# A minibinder against a phosphopantetheine-binding protein

Our target was a phosphopantetheine-binding protein from Gammaproteobacteria: TRALGECRHEPSAEEPLEAHEQALAECLEAVLKRPVRRREASFFSLGGDSLLATRLLAGIRERFGVRLGMADFYRQPTLAGLARHLQAQTVEIEETQLEEGVL

We began with this 84-residue minibinder: SDDEEITEEEKRLLTQNAIELAEEADDDDDELKKGLKSGIKILKGSQSSEEARALLEEALDEIDDENPDFDRIKEILEEFKGLI

Here is the predicted structure of the unmutated complex.
């Protein structure tokens, strides 16, 4: 095969998921009933719809204690998008100097 | 019954989420428009009331307009929310 993924964004290679990404992937898989292996695969291309998206965001709120907007999700309806929004909320909490591992 | 798999609480959540999308959407937000359309179609399919279905059909027609009026779509969804 090709040399490891150069500095280019190579979508054909599966990268290991980080812990928060794995947890999000589990939320996606529970709703979609299929594995979610690619960070950039569209929720809707994988068979998602607005009802499933509603269920997804409710589940994420329960699991992570964060509120993600439906519009924000729809603008990037992928594992990568969810991870980005989750991390943005974590940075916000850290700046307020709460304990590590803030809920 | 003809409302399989979608609960009444899920209808309320889906409706509220659709309202949020209509608030945020503009004509350049293809993904938001797709999501809004998807949600309204699902809601319409869950309704046996001709009044509710007609409201949601009007919202679908507006989404498909060349220049959608998202404020109008939001108003329709708020009226629908009051029916359920």
């Amino acid at each position: 095969t090709r040399a490891l993924g150069e500095c280019r964004h190579e979508p054909s290679a599966e990268e290991p998921l980080e812990a928060h990404e794995q947890a999000l992937a589990e939320c996606l898989e529970a709703v979609l009933k299929r594995p979610v292996r690619r960070r950039e695969a569209s929720f809707f291309s994988l068979g998602g719809d607005s009802l499933l998206a509603t269920r997804l965001l409710a589940g994420i709120r329960e699991r992570f204690g964060v509120r993600l907007g439906m519009a924000d999700f729809y603008r990037q309806p992928t594992l990568a998008g969810l991870a980005r929004h989750l991390q943005a909320q974590t940075v916000e909490i850290e700046e307020t100097q709460l304990e590590e591992g803030v809920l | 019954s003809d409302d399989e798999e979608i609960t009444e609480e899920e209808k309320r959540l889906l409706t509220q989420n659709a309202i949020e999308l209509a608030e945020e959407a503009d004509d350049d937000d293809d993904e938001l428009k797709k999501g809004l359309k998807s949600g309204i179609k699902i809601l319409k399919g869950s309704q046996s009331s001709e009044e509710a279905r007609a409201l949601l059909e009007e919202a679908l027609d507006e989404i498909d307009d060349e220049n959608p009026d998202f404020d109008r779509i939001k108003e329709i969804l708020e009226e629908f929310k009051g029916l359920i």

Let's get oriented. On the target, the site ran from D49, S50, L51, T54 and R55 across to M70, A71, Y74 and R75, mostly on helices. The binder faced it with two helices and nearby loops. Every structure and every change in binding here came from computation, not experiment. All mutations were in the binder, and each variant was compared with the best design so far, which I'll call the reference.

## Helix 1 and its flanking loops

For L14T with L21S, the model returned impaired binding. In helix 1, L14 had packed against the target's S50, and L21 against its M70, A71 and Y74. The smaller, polar replacements only grazed the target, which suggests lost nonpolar contact, though we can't apportion the blame.

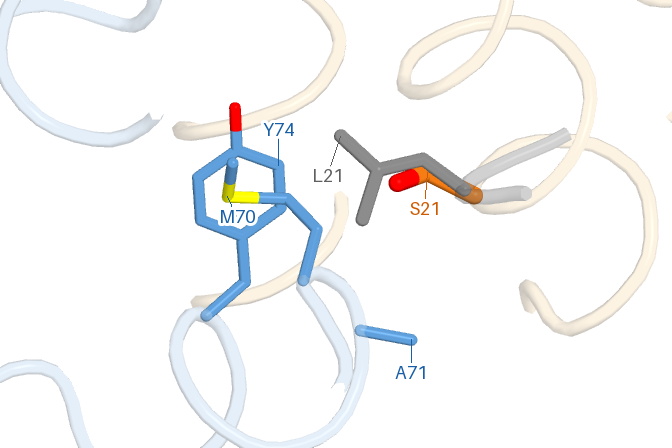
L21S beside the target's M70, A71 and Y74, with the old side chain gray, the new one orange and target residues blue. The close-ups each come from a single predicted structure, whose polar contacts are dashed; the description keeps to bonds found in a majority of the models.

E10P and D29Y together greatly weakened predicted binding. E10, in helix 1, had formed a salt bridge with the target's R55, and D29, in the loop between the helices, another with its R75. Both negative charges were gone, and the variant could not be placed with confidence.

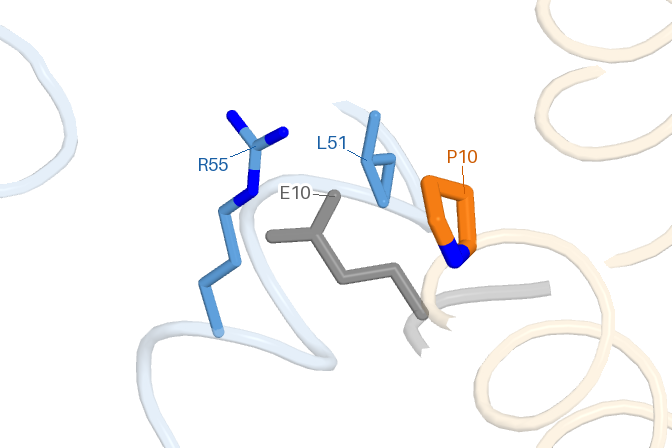
E10P laid onto the reference pose, near the target's L51 and R55.

When Q16E was introduced, the modelled complex was about as tight as before. Neither side chain made lasting contact with the target from this spot in helix 1.

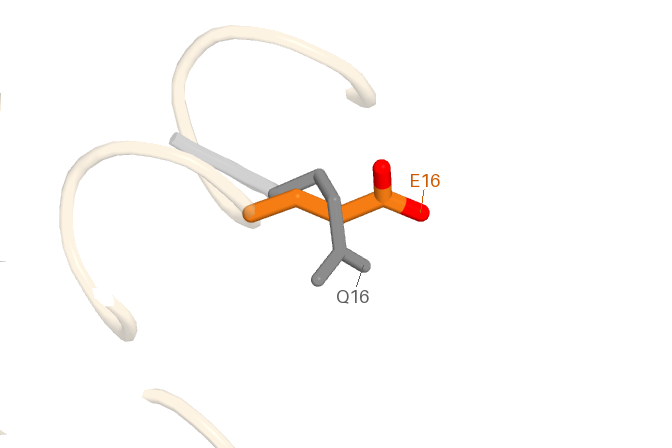
Q16E, with no target residue close enough to draw.

Against the reference, E10D ranked higher for predicted binding. Aspartate kept the salt bridge to the target's R55 and now packed against its L51. The shorter side chain probably held the same charge in a snugger position. This became our reference.

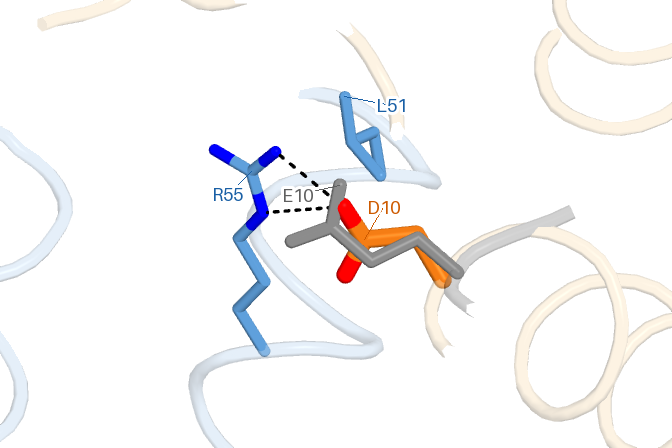
E10D with the target's L51 and R55.

D29E was predicted to be highly unfavorable. Where aspartate had paired with the target's R75, glutamate left no reliable pose. Notice that the charge was unchanged, so this loop position seems to depend on length or local geometry too.

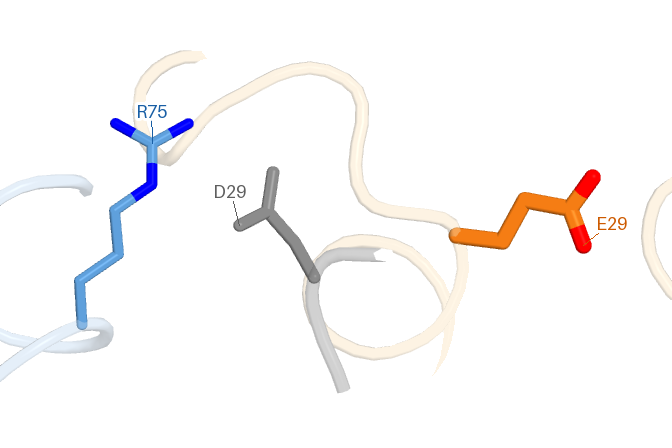
D29E laid onto the reference pose, near the target's R75.

## Helix 2 and neighboring positions

The model's answer for L32K was poorer binding. Lysine still packed against the target's A71 and R75 from helix 2, as leucine had, but the binder's D29 lost its salt bridge to R75. A positive charge beside that arginine may have disturbed the pairing.

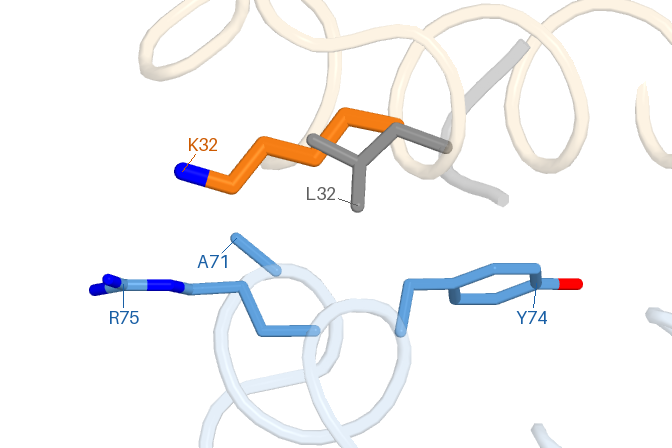
L32K with the target's A71, Y74 and R75.

E4G with S38D strengthened predicted binding. In the opening loop, position 4 went from no stable contact to brushing the target's R55. In helix 2, S38 had hydrogen-bonded to the target's S50; aspartate kept that bond, added one to the backbone and packed against the residue. The binder's E20 also reached the backbone of the target's M70. A carboxylate is a good hydrogen-bond acceptor, but neither mutation was tested alone. We carried both forward.

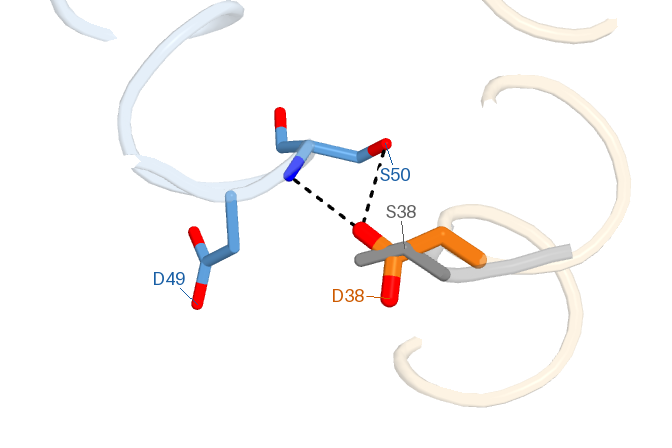
S38D with the target's D49 and S50.

With L13H and E31F in place, the computed complex was weaker. Histidine, in helix 1, packed against the target's T54, which leucine had only skimmed. Phenylalanine, in helix 2, stayed as marginal to the target's Y74 as glutamate had been. These contacts don't explain the decline.

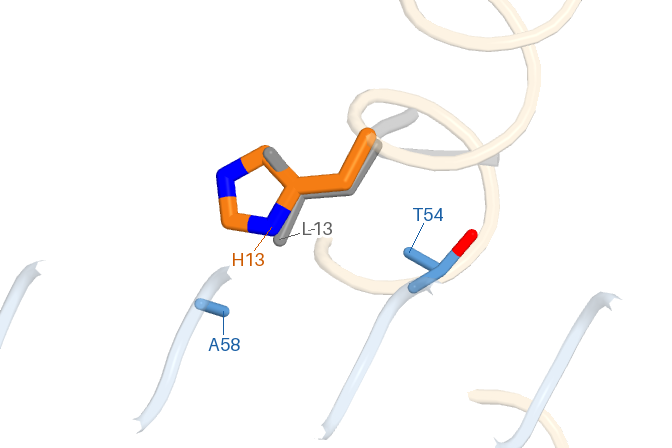
L13H with the target's T54 and A58.

Compared with the reference, D38H ranked lower for predicted binding. Histidine kept both hydrogen bonds to the target's S50, but packed against its D49 instead of S50. Perhaps aspartate's compact shape or charge mattered beyond the bonds themselves.

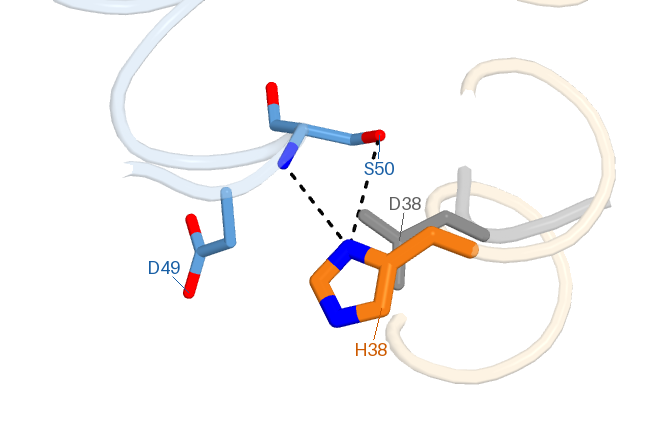
D38H with the target's D49 and S50.

## The two ends of the site

E24V was roughly neutral for predicted binding. In helix 1, glutamate had packed against the target's A71 and formed a salt bridge with its R75, while valine scarcely reached either. The binder's E20 lost its hydrogen bond too. Apparently these interactions were dispensable.

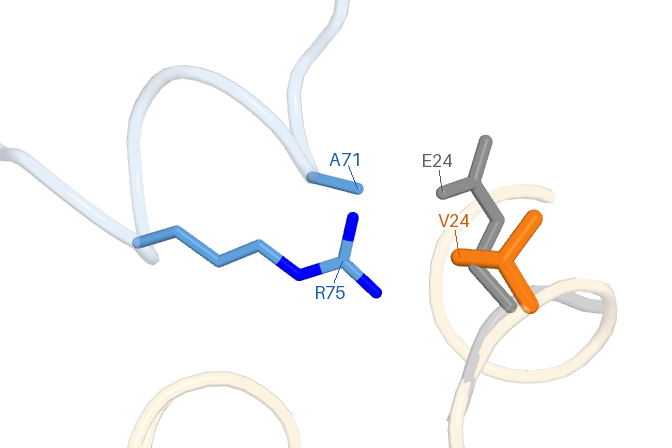
E24V with the target's A71 and R75.

For I6V with D29Q, the model reported severely impaired binding. I6, in the opening loop, had packed against the target's L51, and D29 had paired with its R75. No trustworthy pose emerged. That echoed the other replacements of D29, although valine may have contributed.

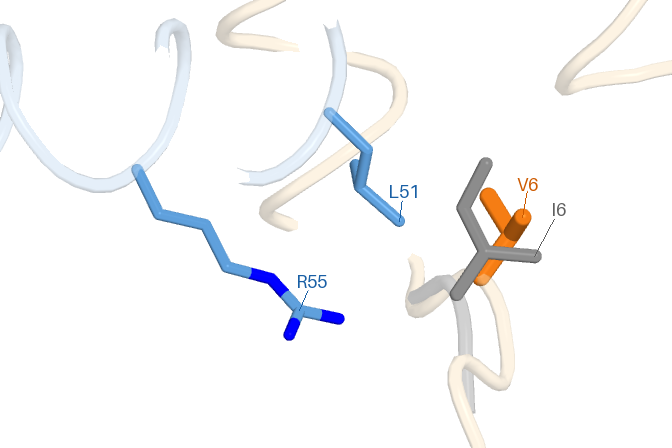
I6V near the target's L51 and R55.

I6K and L21M sharply weakened predicted binding. Lysine gave up isoleucine's contact with the target's L51, and methionine kept the target's M70 and Y74 but missed A71. The binder's E20, L32 and D38 lost contacts as well. Long, flexible side chains may have fitted these nonpolar patches less well than branched ones.

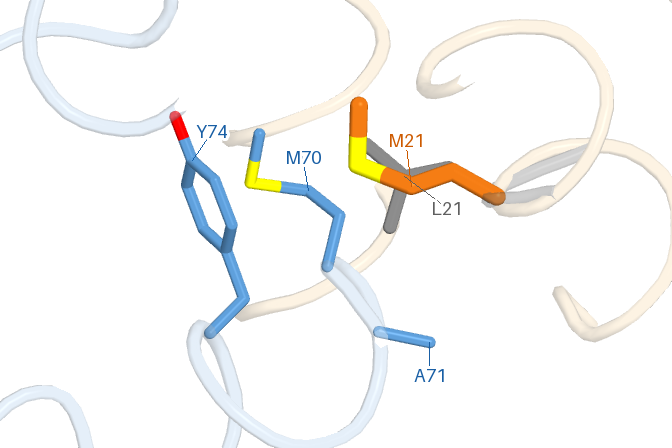
L21M with the target's M70, A71 and Y74.

When E31I and G39S went into helix 2, the modelled complex was tighter. Isoleucine packed against the target's Y74, and serine hydrogen-bonded to its S50, where the old residues had made only glancing contact. Either could have supplied the gain, which came despite losing the binder's E20 hydrogen bond. This variant became the reference.

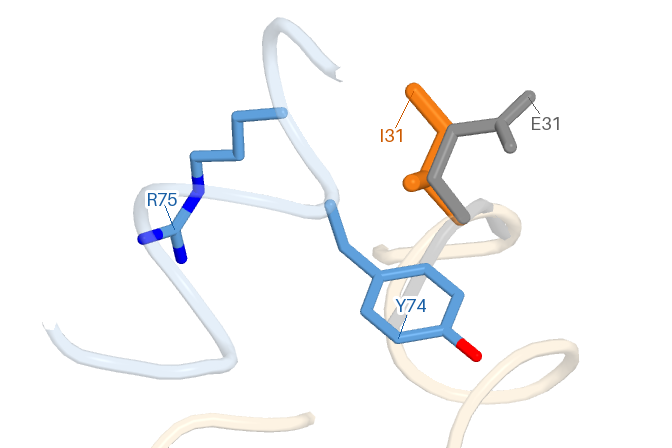
E31I with the target's Y74 and R75.

## The polar face of helix 1

Set against that reference, D10A with N17V ranked far lower for predicted binding. Alanine lost the salt bridge to the target's R55 and most of the contact with its L51. Valine packed against the target's T54 and M70, but could not make asparagine's hydrogen bond to T54. Two polar interactions had disappeared at once.

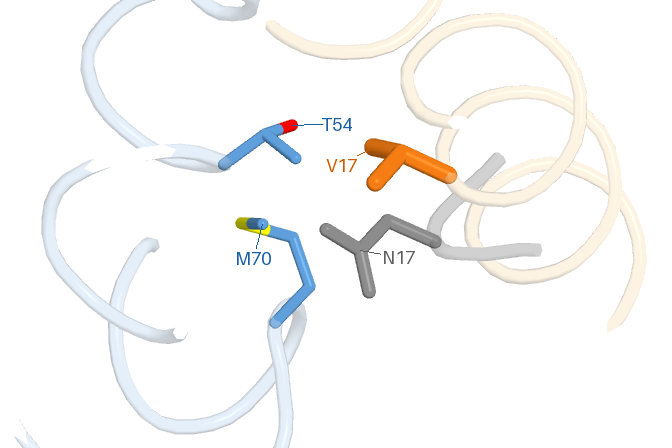
N17V with the target's T54 and M70.

G4S with D10S was predicted to be unfavorable. Position 4 lost its faint contacts, and S10 merely brushed the target's L51, T54 and R55. The missing salt bridge was the likelier cause, since a short, neutral hydroxyl is a poor substitute for a carboxylate beside arginine.

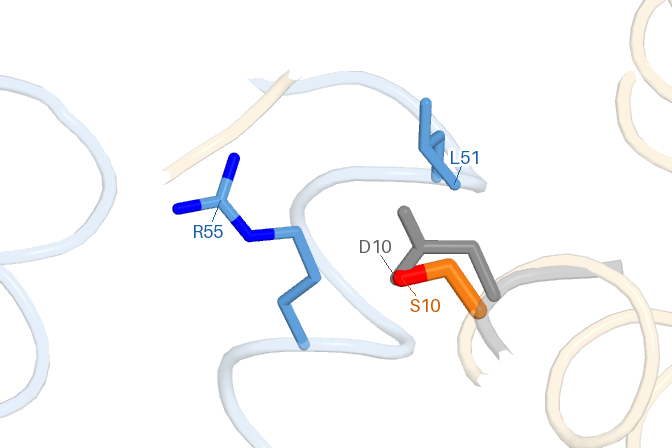
D10S with the target's L51 and R55.

## The outer loops and the patch around the target's S50

For the binder's S48D, the model showed essentially unaltered binding. This loop position had no persistent target contact before or after. The binder's E24 lost its salt bridge to the target's R75, again with little apparent cost.

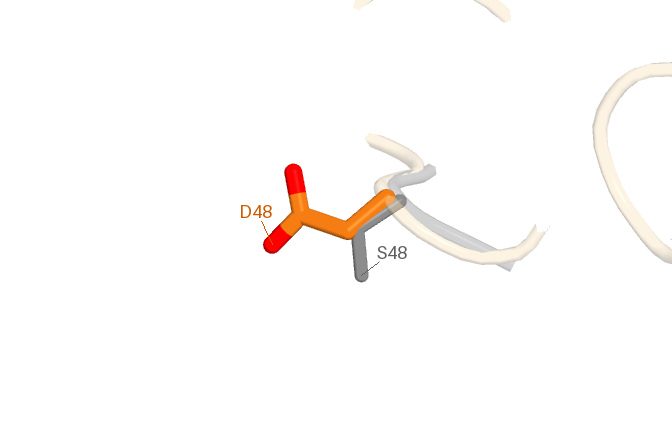
S48D, with no target residue within drawing range.

G4S with S49D left predicted binding about where it was. Serine at position 4 grazed the target's R55, much as glycine had, and the binder's loop position 49 stayed out of steady contact. The binder's E24 bridge dropped out here too. This tolerance of G4S pointed further toward D10S as the problem earlier.

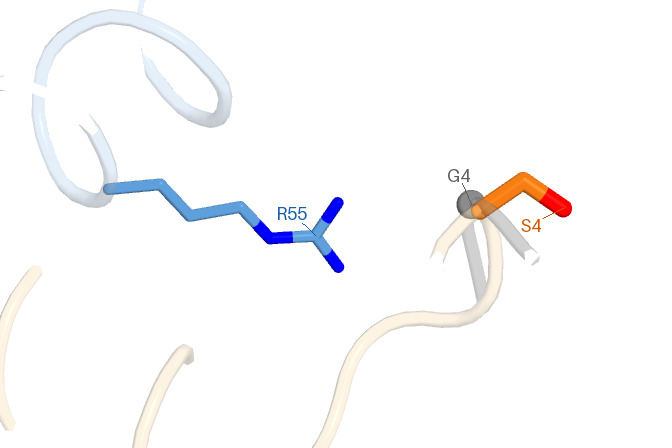
G4S with the target's R55.

Once I6M and S39A were introduced, the computed complex was weaker. Methionine lost the packing against the target's L51, and alanine could not keep serine's hydrogen bond to its S50. The pose shifted, with helix 1 gaining contacts around the target's S50, T54 and R55 and losing others at M70, A71 and R75. The two lost interactions may have helped position the binder.

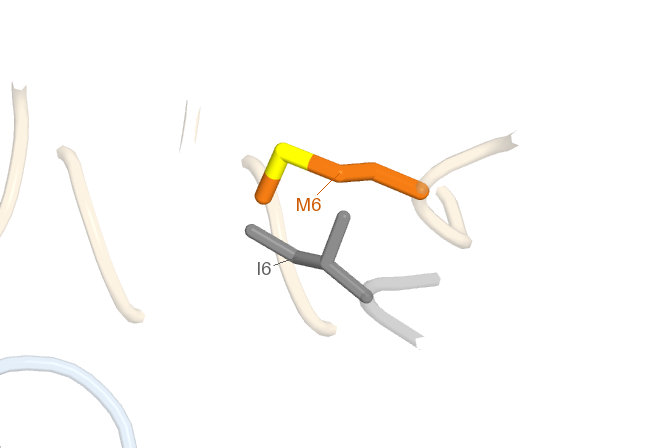
I6M, with the old binder laid onto the new pose and no target residue near enough to draw.

Relative to the reference, L14Y ranked much lower for predicted binding. Tyrosine kept leucine's contacts with the target's S50 and T54 and added L51. But look at the neighbors: the binder's D10 and I42 came off L51, and its D38 lost the hydrogen bond to the S50 backbone. The large ring probably crowded them out.

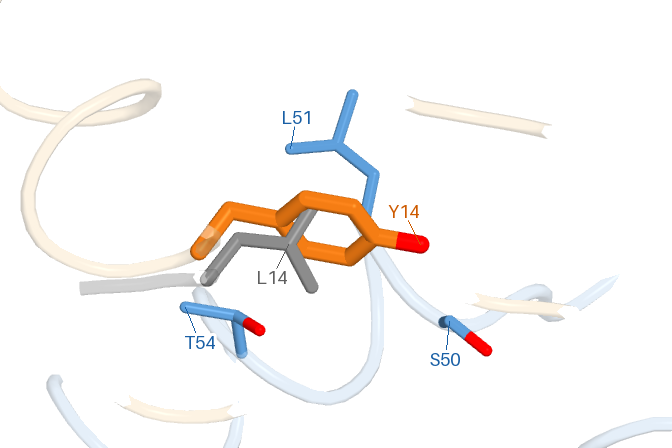
L14Y with the target's S50, L51 and T54.

## What the target wants

The best design carried E4G, E10D, E31I, S38D and G39S. It had a confidently modelled interface and ranked far above the start for predicted binding.

Here is its sequence: SDDGEITEEDKRLLTQNAIELAEEADDDDDILKKGLKDSIKILKGSQSSEEARALLEEALDEIDDENPDFDRIKEILEEFKGLI

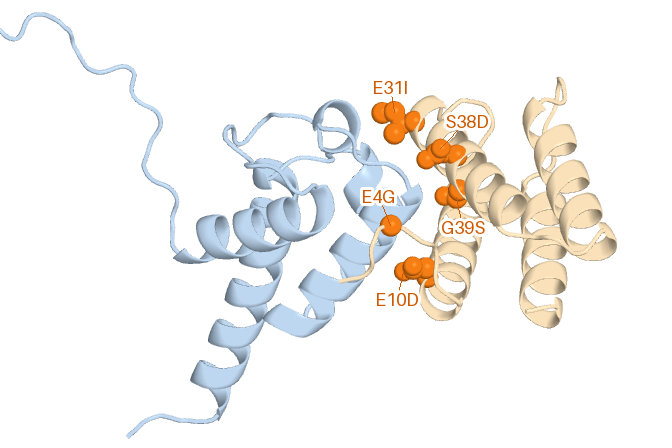
The final complex, with the target pale blue, the binder pale orange and the side chains that differ from the start as orange spheres.

So what should you take home? The predictions favored aspartates at binder positions 10 and 29, facing the target's R55 and R75. Even glutamate did less well, dramatically so at 29. Around the target's S50, they favored compact hydrogen-bonding partners, D38 and S39, and beside its T54 they favored keeping N17.

Among these polar contacts, the preference was for branched aliphatic side chains: binder I6 on the target's L51, L14 on its S50 and T54, L21 across its M70, A71 and Y74, I31 on its Y74, and L32 on its A71 and R75. Several of those preferences rest on paired mutations, so hold them loosely.

Binder positions 16, 24, 48 and 49 tolerated the changes tried. What the predictions argued against was replacing either arginine-facing aspartate, putting lysine beside the target's R75, or placing rings at binder positions 14 and 38, even where the new side chain touched more of the target.